Single substitutions in a nanobody against an ATP-dependent zinc protease

The target, an ATP-dependent zinc protease from Cyclobacteriaceae (possibly one domain of it): MKIIGRKERIHLPDWGVKNIIAKVDTGAYTSSIHCSHIAVDDGGVLHFVVLDPSHKQYKNTVQQTSTYEVKKVTSSSGQSEMRYKVKTRVVIFEEEIEAEFTLTNRSEMKYPILLGRKLLKGRFLVDVSKMYLAKKSKRTAL

The starting nanobody: QVQLVESGGGLVQVGGSLRLSCVVSGSKFLNPDMGWYRQAPGKRREMVADISVFRPPKYAGSVKGRFTISRDNAKKTSYLQMNNVKPEDTGVYYCRLLDFGDYWGQGTQVTVSS

A model of the two together, with the target as the first chain:
């Protein structure tokens, strides 16, 4: 198993996102990504835009999928919100991993991408004293 | 297309309450993010509240604890409950739809009288 630091640079080629910082979050089961827009149309198609204009990798491209899961999430304060989960390819350590992401719309998020235990299990050991162990490649992103 | 129609504006006494409504038509989206904005005379339009099914509602500091945003997705309607109103709450209130386009209603006047 490879060692992953508390933060790493990744690519999300299906969404045209290159060289973005993702934070490892062992407190979360499912990975998550900040989206500026998330909505379902009357035909059941999920529409979303990953990231927001504060991120240099933002492209304002509307992604669409009919293949997603819906999960109700209730906070400790009793508030409920709907979460959509989609699959996408993640490139880290020059390896392609199919991973599931919960789409979030939170403007206060410092790190727009969190990598959860489902992605980490059986693949990585986490060293919280390190970061950026996945070498940045100028031209190797997919 | 997409149309937003605000209603419920009018005259309200200081300390009173008023409920604004915004009905959305022509949008294909079931759970659109919606917001309320206001513009006082001689001032820029400012955010009051927004609501999403993906996060808790957000409020401007000046209205937090007094105003409540809510929604009825079956009616494609957003509500702004305004309690304990103050003179600075006077202005034109606009509904905004934030889904994959930038859509505004025509506005509804709220006037807080002493």
């Amino acid at each position: 198993m490879k060692i992953i630091g508390r933060k790493e640079r990744i690519h999300l080629p299906d969404w045209g996102v290159k060289n973005i910082i993702a934070k490892v979050d062992t407190g979360a089961y499912t990975s998550s990504i900040h989206c500026s827009h998330i909505a379902v149309d009357d035909g059941g198609v999920l529409h979303f835009v990953v990231l927001d204009p504060s991120h240099k990798q933002y492209k304002n491209t509307v992604q669409q999928t009919s293949t997603y899961e819906v999960k109700k999430v209730t906070s400790s304060s009793g508030q409920s919100e709907m979460r959509y989960k989609v699959k996408t390819r993640v490139v880290i350590f020059e390896e392609e991993i199919e991973a599931e992401f919960t789409l979030t719309n939170r403007s206060e998020m410092k790190y727009p991408i969190l990598l959860g235990r489902k992605l980490l299990k059986g693949r990585f050991l986490v060293d919280v004293s390190k970061m950026y162990l996945a070498k940045k490649s100028k031209r190797t992103a997919l | 297309q997409v149309q937003l129609v605000e209603s419920g504006g009018g005259l309200v006494q200081v300390g009173g309450s008023l409920r604004l409504s915004c009905v959305v038509s022509g949008s294909k989206f079931l759970n659109p993010d919606m917001g309320w904005y206001r513009q006082a005379p001689g001032k820029r339009r400012e955010m009051v509240a927004d609501i999403s099914v993906f996060r808790p509602p957000k409020y401007a500091g000046s209205v937090k604890g007094r105003f409540t945003i809510s929604r009825d997705n079956a009616k494609k309607t957003s509500y702004l409950q305004m309690n304990n109103v103050k003179p600075e709450d006077t202005g034109v209130y606009y509904c905004r739809l934030l889904d994959f386009g930038d859509y505004w209603g025509q506005g509804t006047q709220v006037t807080v009288s002493s």

The site lies mainly on the target's strands, at Ser36 to Asp41, His47 to Val49, Val70 and Glu81 to Tyr84, with loop residues Asp42, Val62 and Asn105. Numbering is sequential along each chain, not by an antibody scheme. All structures and binding outcomes here are computed predictions, not measurements. Each variant makes one substitution in the parent, the best nanobody so far, which changes only where stated.

1. Pro56 in CDR2 grazes target Glu81. What does p.Pro56Ile do? The variant is predicted to bind far worse and has no reliable placement on the target. So slight a contact hardly explains this; the rigid proline may hold the loop in shape.

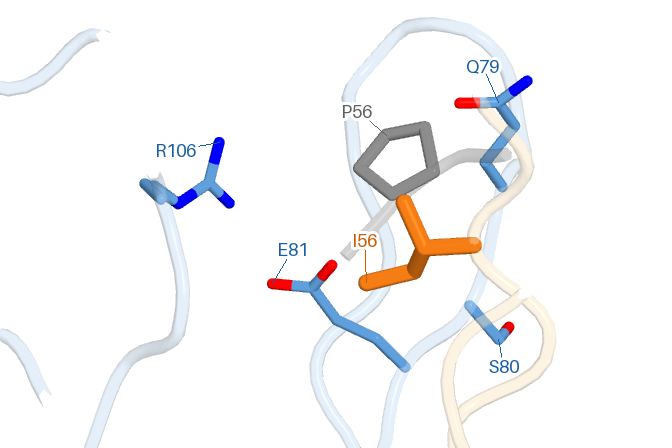
The p.Pro56Ile variant is overlaid on the parent near target Gln79, Ser80, Glu81 and Arg106, with the old side chain gray, the new one orange and target residues blue. Only one of the repeated predictions is pictured each time, with dashes for its possible hydrogen bonds; the text counts only contacts that most of the models share.

2. Phe29 in CDR1 rests against target Ala39, Asp41 and His47. How does p.Phe29Gln fare? The modelled interaction gets much weaker, and the complex becomes uncertain. A flexible, polar amide probably cannot cover this surface as a flat, nonpolar ring does.

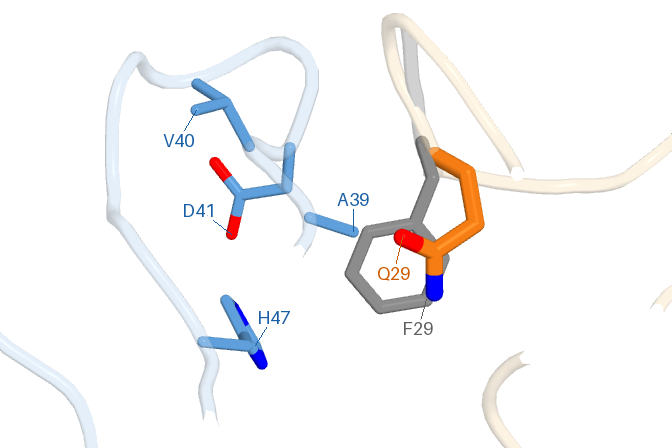
An overlay on the parent shows p.Phe29Gln beside target Ala39, Val40, Asp41 and His47.

3. Leu30 in CDR1 makes a backbone-to-backbone hydrogen bond with target Val40 and touches Asp41 and Asp42. What follows from p.Leu30Ile? Predicted binding is improved, and this variant becomes the parent. Ile30 keeps the bond and lies against target Val40 and Asp42, while framework Lys76 gains a salt bridge to that aspartate. Branching nearer the backbone may seat the loop better in this particular parent.

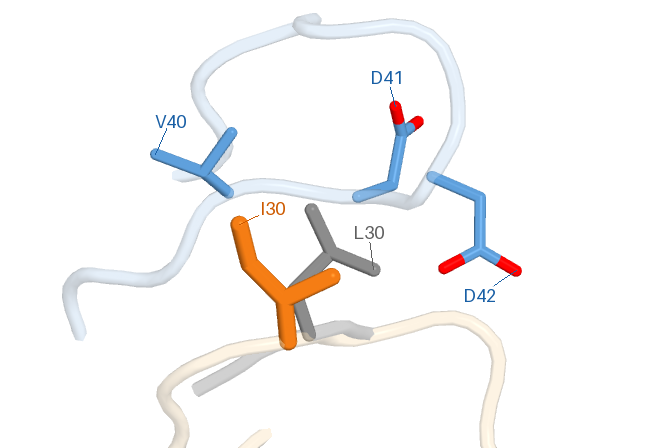
The p.Leu30Ile substitution is shown with target Val40, Asp41 and Asp42.

4. Asp99 in CDR3 sits against target His37 and hydrogen-bonds to it. What is the effect of p.Asp99Lys? The variant ranks far worse. Lys99 only brushes the histidine, and the nanobody's Lys76 loses its salt bridge. A long, positive side chain plausibly suits this spot poorly.

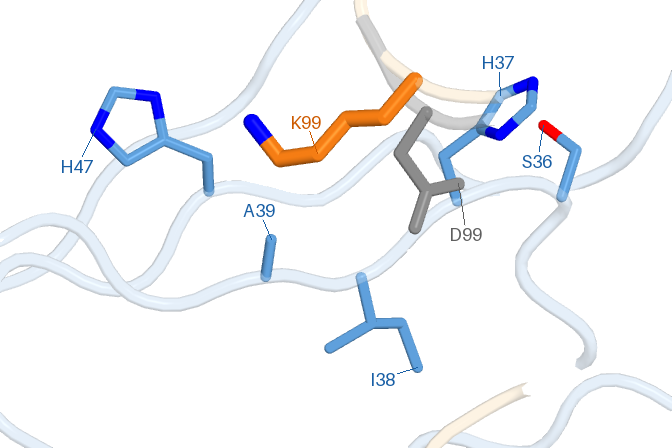
Target Ser36 to Ala39 and His47 are drawn around p.Asp99Lys.

5. With Asp99 still bonded to target His37, what about p.Asp99Thr? Predicted binding is essentially unchanged, so aspartate stays. Thr99 lightly touches target His37, Ile38 and Ala39, and the nanobody's Arg55 leaves target Asn105. The hydrogen bond thus looks dispensable, suggesting that lysine's drawback is its length or charge.

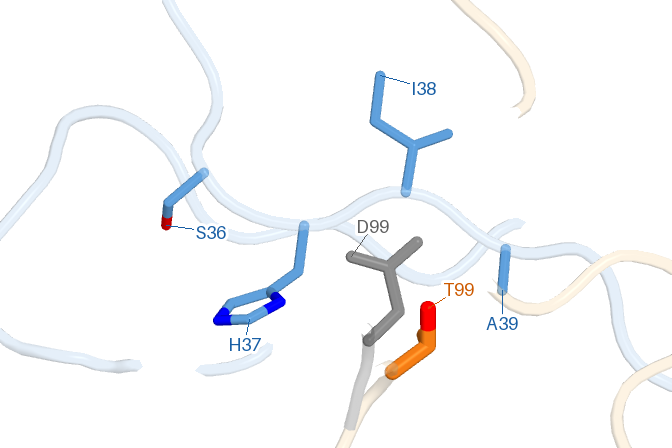
The p.Asp99Thr substitution appears beside target Ser36 to Ala39.

6. Lys28 in CDR1 leans on target Asp41, and its backbone hydrogen-bonds to that of Asp42. How does p.Lys28Met compare? It is predicted to bind much worse, with no dependable binding arrangement. Methionine is similarly long but neutral, so positive charge near these aspartates may matter, although Lys28 forms no salt bridge in the model.

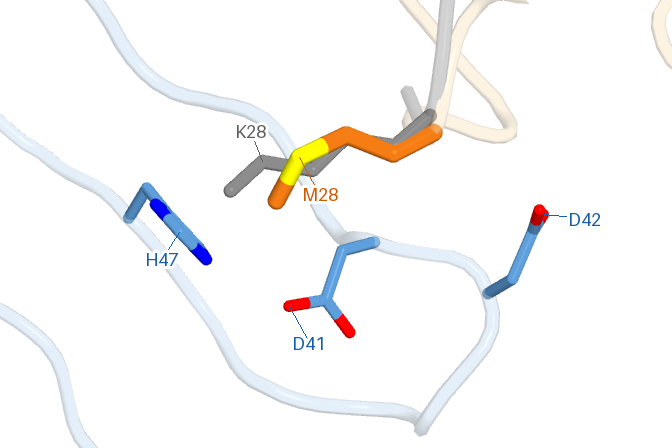
Target Asp41, Asp42 and His47 are shown with p.Lys28Met.

7. Pro32 in CDR1 just reaches target Ala39. What happens with p.Pro32Tyr? Predicted binding is sharply reduced. Tyr32 finds no lasting contact. The nanobody's Phe100 gains target Val49, but its Arg55 contact, Lys76 salt bridge and Asp99 hydrogen bond all go. Such scattered losses suggest that trading a compact, rigid residue for a bulky one shifts the whole nanobody.

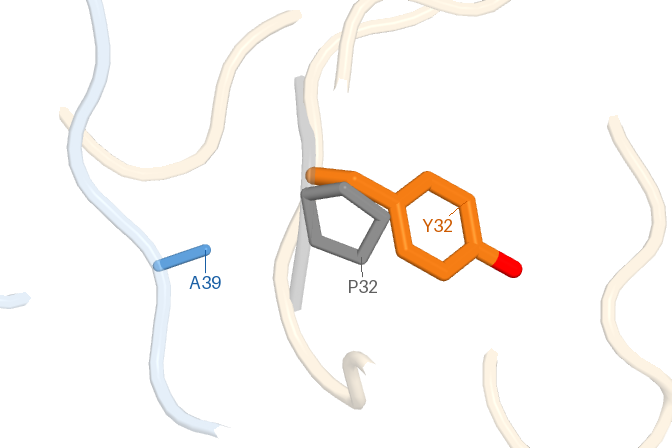
The p.Pro32Tyr substitution is drawn with target Ala39.

8. Asn31 in CDR1 hydrogen-bonds to target Tyr84 and the backbone of Val40. Where does p.Asn31Thr rank? It ranks worse. Thr31 keeps only the Val40 bond, perhaps being too short to bridge both. The nanobody's Pro56 and Phe100 gain contact with target Glu81 and Phe48 respectively, but the same Arg55, Lys76 and Asp99 interactions are lost as with Tyr32.

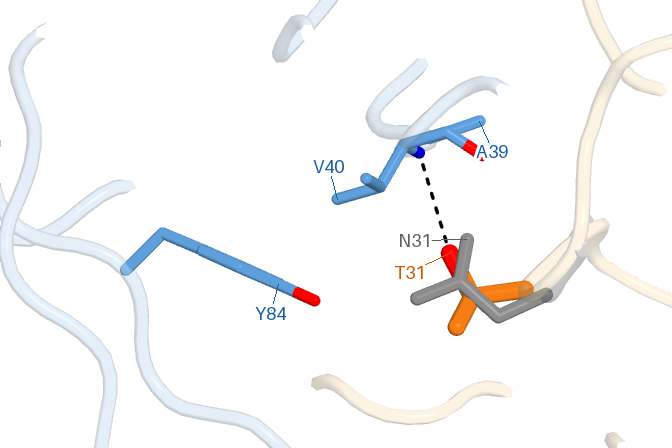
Target Ala39, Val40 and Tyr84 accompany p.Asn31Thr.

9. Phe100 in CDR3 lies across target His37, Ala39, His47 and Val62. What does p.Phe100Pro bring? The modelled interaction gets far weaker. Of that patch, Pro100 reaches only Ala39, and the nanobody's Arg55 slips off target Asn105. Proline is probably too small to cover the surface, and it also constrains the backbone.

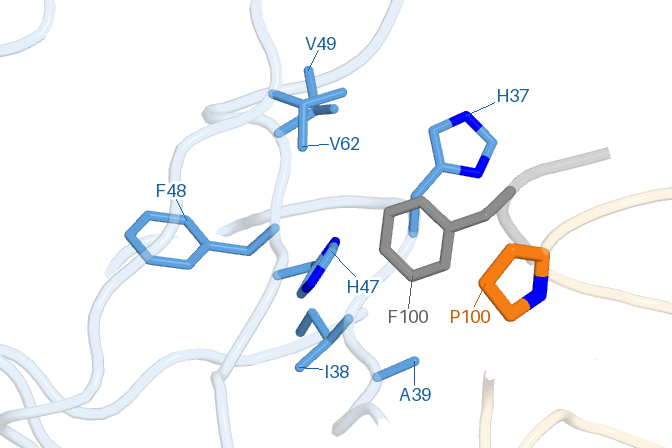
The p.Phe100Pro substitution is shown among target His37 to Ala39, His47 to Val49 and Val62.

10. On the same patch around target His37 and His47, how does p.Phe100Tyr behave? This variant is predicted to bind far worse and cannot be placed with confidence. Tyrosine adds only a hydroxyl, which may lack room or a hydrogen-bond partner.

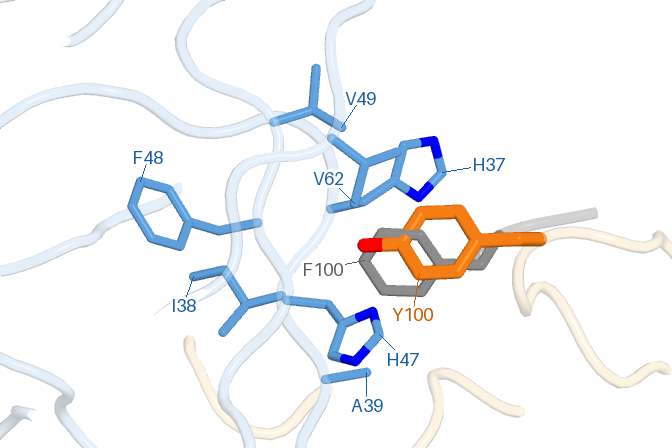
Target His37 to Ala39, His47 to Val49 and Val62 surround p.Phe100Tyr.

11. Ile51 in CDR2 makes glancing contact with target Gln79. What comes of p.Ile51Gln? Predicted binding is reduced. Gln51 has no consistent target contact, and the nanobody's Asp99 no longer rests against target His37. The contacts explain little; isoleucine may support the loop from within the nanobody.

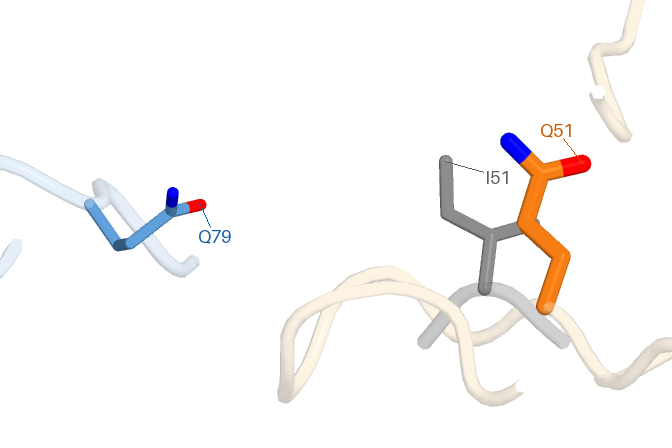
The p.Ile51Gln substitution appears with target Gln79.

12. Ser52 in CDR2 skims target Glu81. What does p.Ser52Phe do? The modelled interaction gets stronger, and the variant is the new parent, carrying Ile30 and Phe52. Phe52 has no persistent target contact, but its neighbours rearrange. Phe54 leaves target Ile38 and gains Val70 and Arg83, Arg55 hydrogen-bonds to the backbone of target Asn105, and Val53 loses its backbone bond with target Met82. The benefit seems indirect, perhaps through reshaping CDR2.

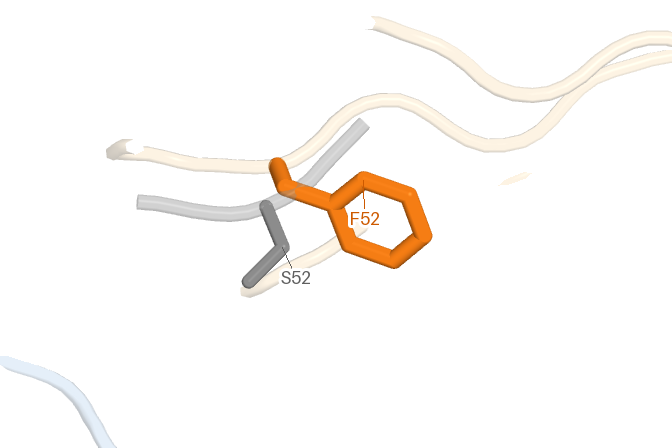
The p.Ser52Phe substitution is shown with no target residue close enough to draw.

13. Phe100 now also touches target Ile38 and hydrogen-bonds through its backbone to His37. How does p.Phe100Ile fare? It ranks much worse. Ile100 holds no stable contact, and neighbouring Asp99 trades its earlier contacts with target His37 for a backbone hydrogen bond. A branched aliphatic group apparently cannot stand in for the flat ring.

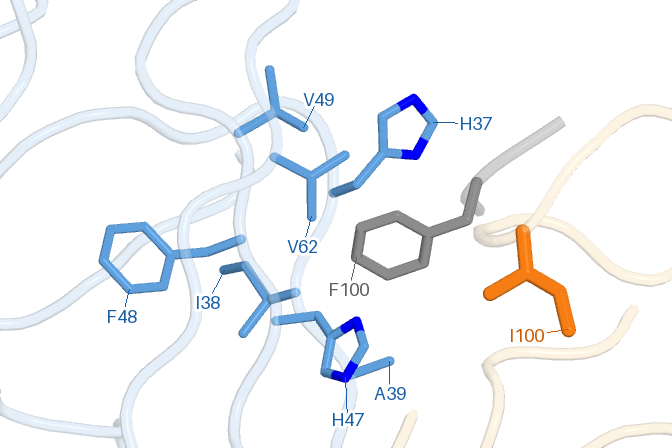
The p.Phe100Ile substitution is drawn with target His37 to Ala39, His47 to Val49 and Val62.

14. Ile30 touches target Val40 and Asp42 and keeps its backbone bond to Val40. What is the result of p.Ile30Leu, which restores the starting residue? The variant is predicted to bind better and becomes the parent, retaining Phe52. Leu30 shows only the backbone bond, so contacts do not explain the gain. Isoleucine ranks higher alongside Ser52 and leucine alongside Phe52, suggesting that the preference depends on the rest of the design.

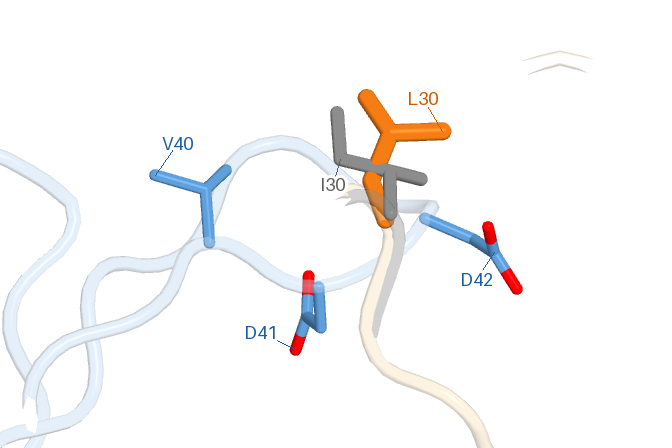
Target Val40, Asp41 and Asp42 are drawn beside p.Ile30Leu.

15. Phe54 in CDR2 nestles against target Val70, Met82, Arg83 and Tyr84. What changes with p.Phe54Val? Predicted binding stays about level, and the parent is kept. Val54 meets target Ile38, Tyr84, Thr104 and Asn105. The nanobody's Val53 touches target Ile38 and Met82 and regains its backbone bond with the latter, while Phe100 loses Ile38 and its backbone bond to His37. An alternative CDR2 fit seems to offset the losses.

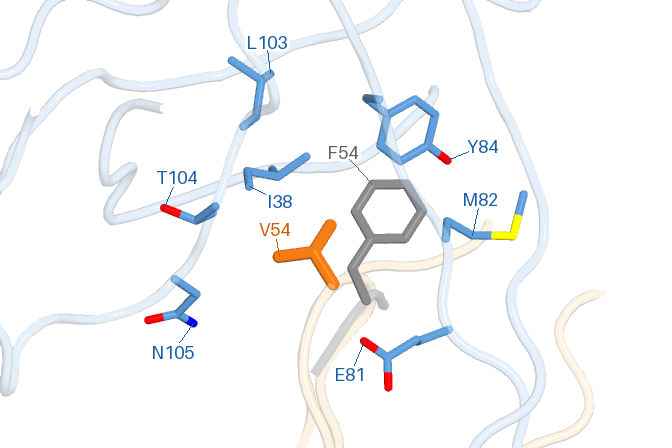
With the parent overlaid on the variant, p.Phe54Val is shown near target Ile38, Glu81, Met82, Tyr84 and Leu103 to Asn105.

16. With Phe54 still against target Val70 and Met82 to Tyr84, what about p.Phe54Trp? Predicted binding is greatly reduced, and no trustworthy complex emerges. Since valine is tolerated, the larger indole may simply exceed the available space.

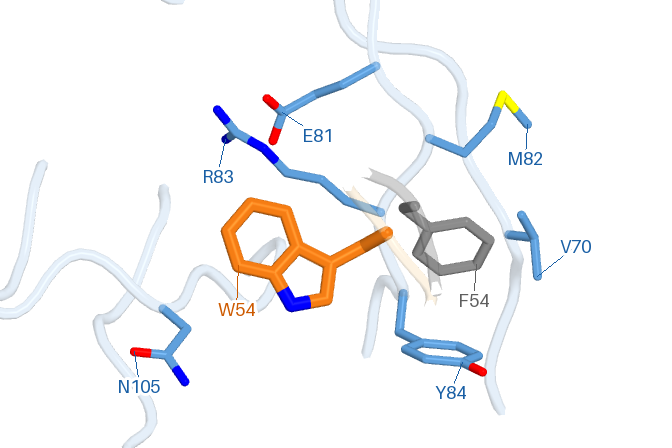
An overlay on the parent places p.Phe54Trp near target Val70, Glu81 to Tyr84 and Asn105.

17. Phe29 still contacts target Ala39, Asp41 and His47. How does p.Phe29Gln fare in the presence of Phe52? It ranks far worse, again without a reliable placement. The altered CDR2 does not appear to relieve the need for nonpolar cover here.

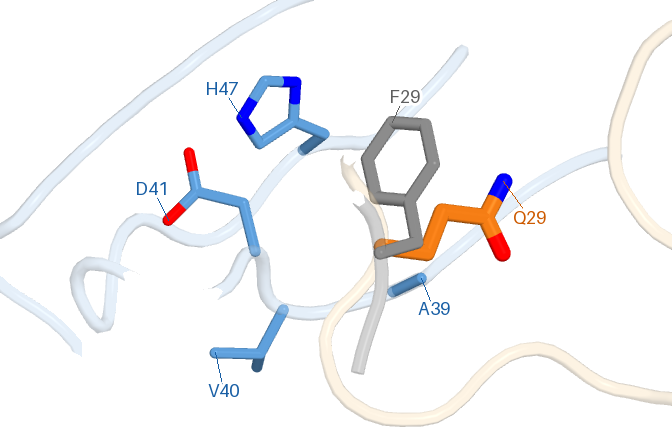
The p.Phe29Gln variant is overlaid on its parent beside target Ala39 to Asp41 and His47.

18. Phe100 spans target His37 to Ala39, His47 and Val62, with its backbone bond to His37. What does p.Phe100Leu give? The modelled interaction gets much weaker, and the nanobody's position is left in doubt. Together with proline, tyrosine and isoleucine, this suggests that the patch calls for phenylalanine's particular size, flatness and lack of polarity.

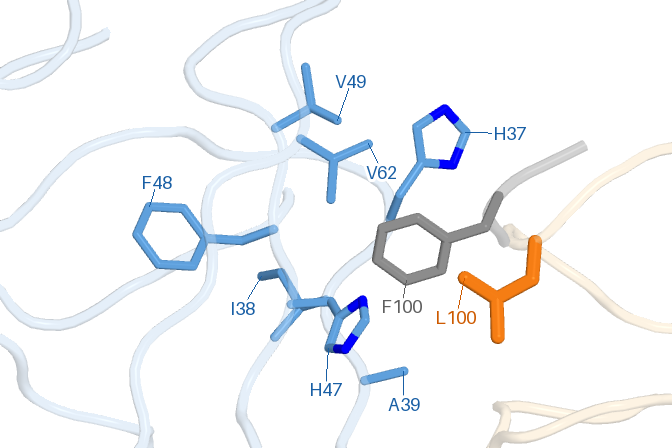
Target His37 to Ala39, His47 to Val49 and Val62 frame p.Phe100Leu.

The best design overall is variant 14: QVQLVESGGGLVQVGGSLRLSCVVSGSKFLNPDMGWYRQAPGKRREMVADIFVFRPPKYAGSVKGRFTISRDNAKKTSYLQMNNVKPEDTGVYYCRLLDFGDYWGQGTQVTVSS

It has a confidently modelled interface and is predicted to bind far better than the starting nanobody, from which it differs only by p.Ser52Phe.

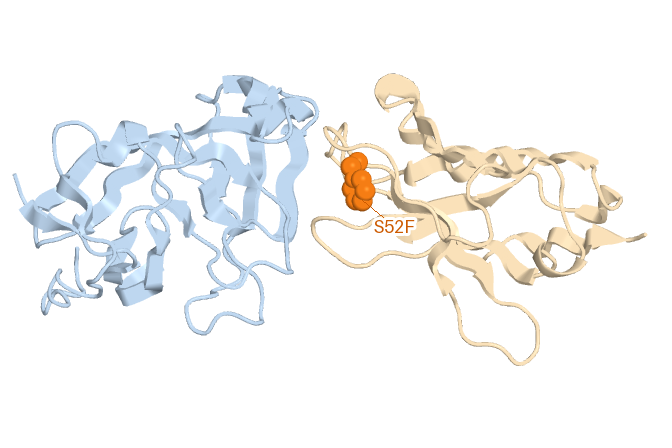
The whole final complex shows the target in pale blue, the nanobody in pale orange and the side chain that differs from the start as orange spheres.

The predictions favor a binder with Phe29 and Phe100 covering the surface around target Ala39 and His47. Along the edge from target Val40 to Asp42, they favor positive Lys28, a backbone hydrogen bond from leucine or isoleucine at 30, and Asn31 linking target Val40 to Tyr84. The best design also pairs Lys76 with target Asp42. Beside target His37, position 99 accepts a short polar residue, aspartate or threonine.

In CDR2, the models favor Phe52, apparently for its effect on its neighbours, and a hydrophobic residue no larger than phenylalanine at 54, near target Tyr84. They disfavor glutamine at 29, methionine at 28, threonine at 31, lysine at 99, tryptophan at 54 and every replacement tried for Phe100. They also favor keeping Pro32, Ile51 and Pro56, which scarcely meet the target but may shape the loops that do.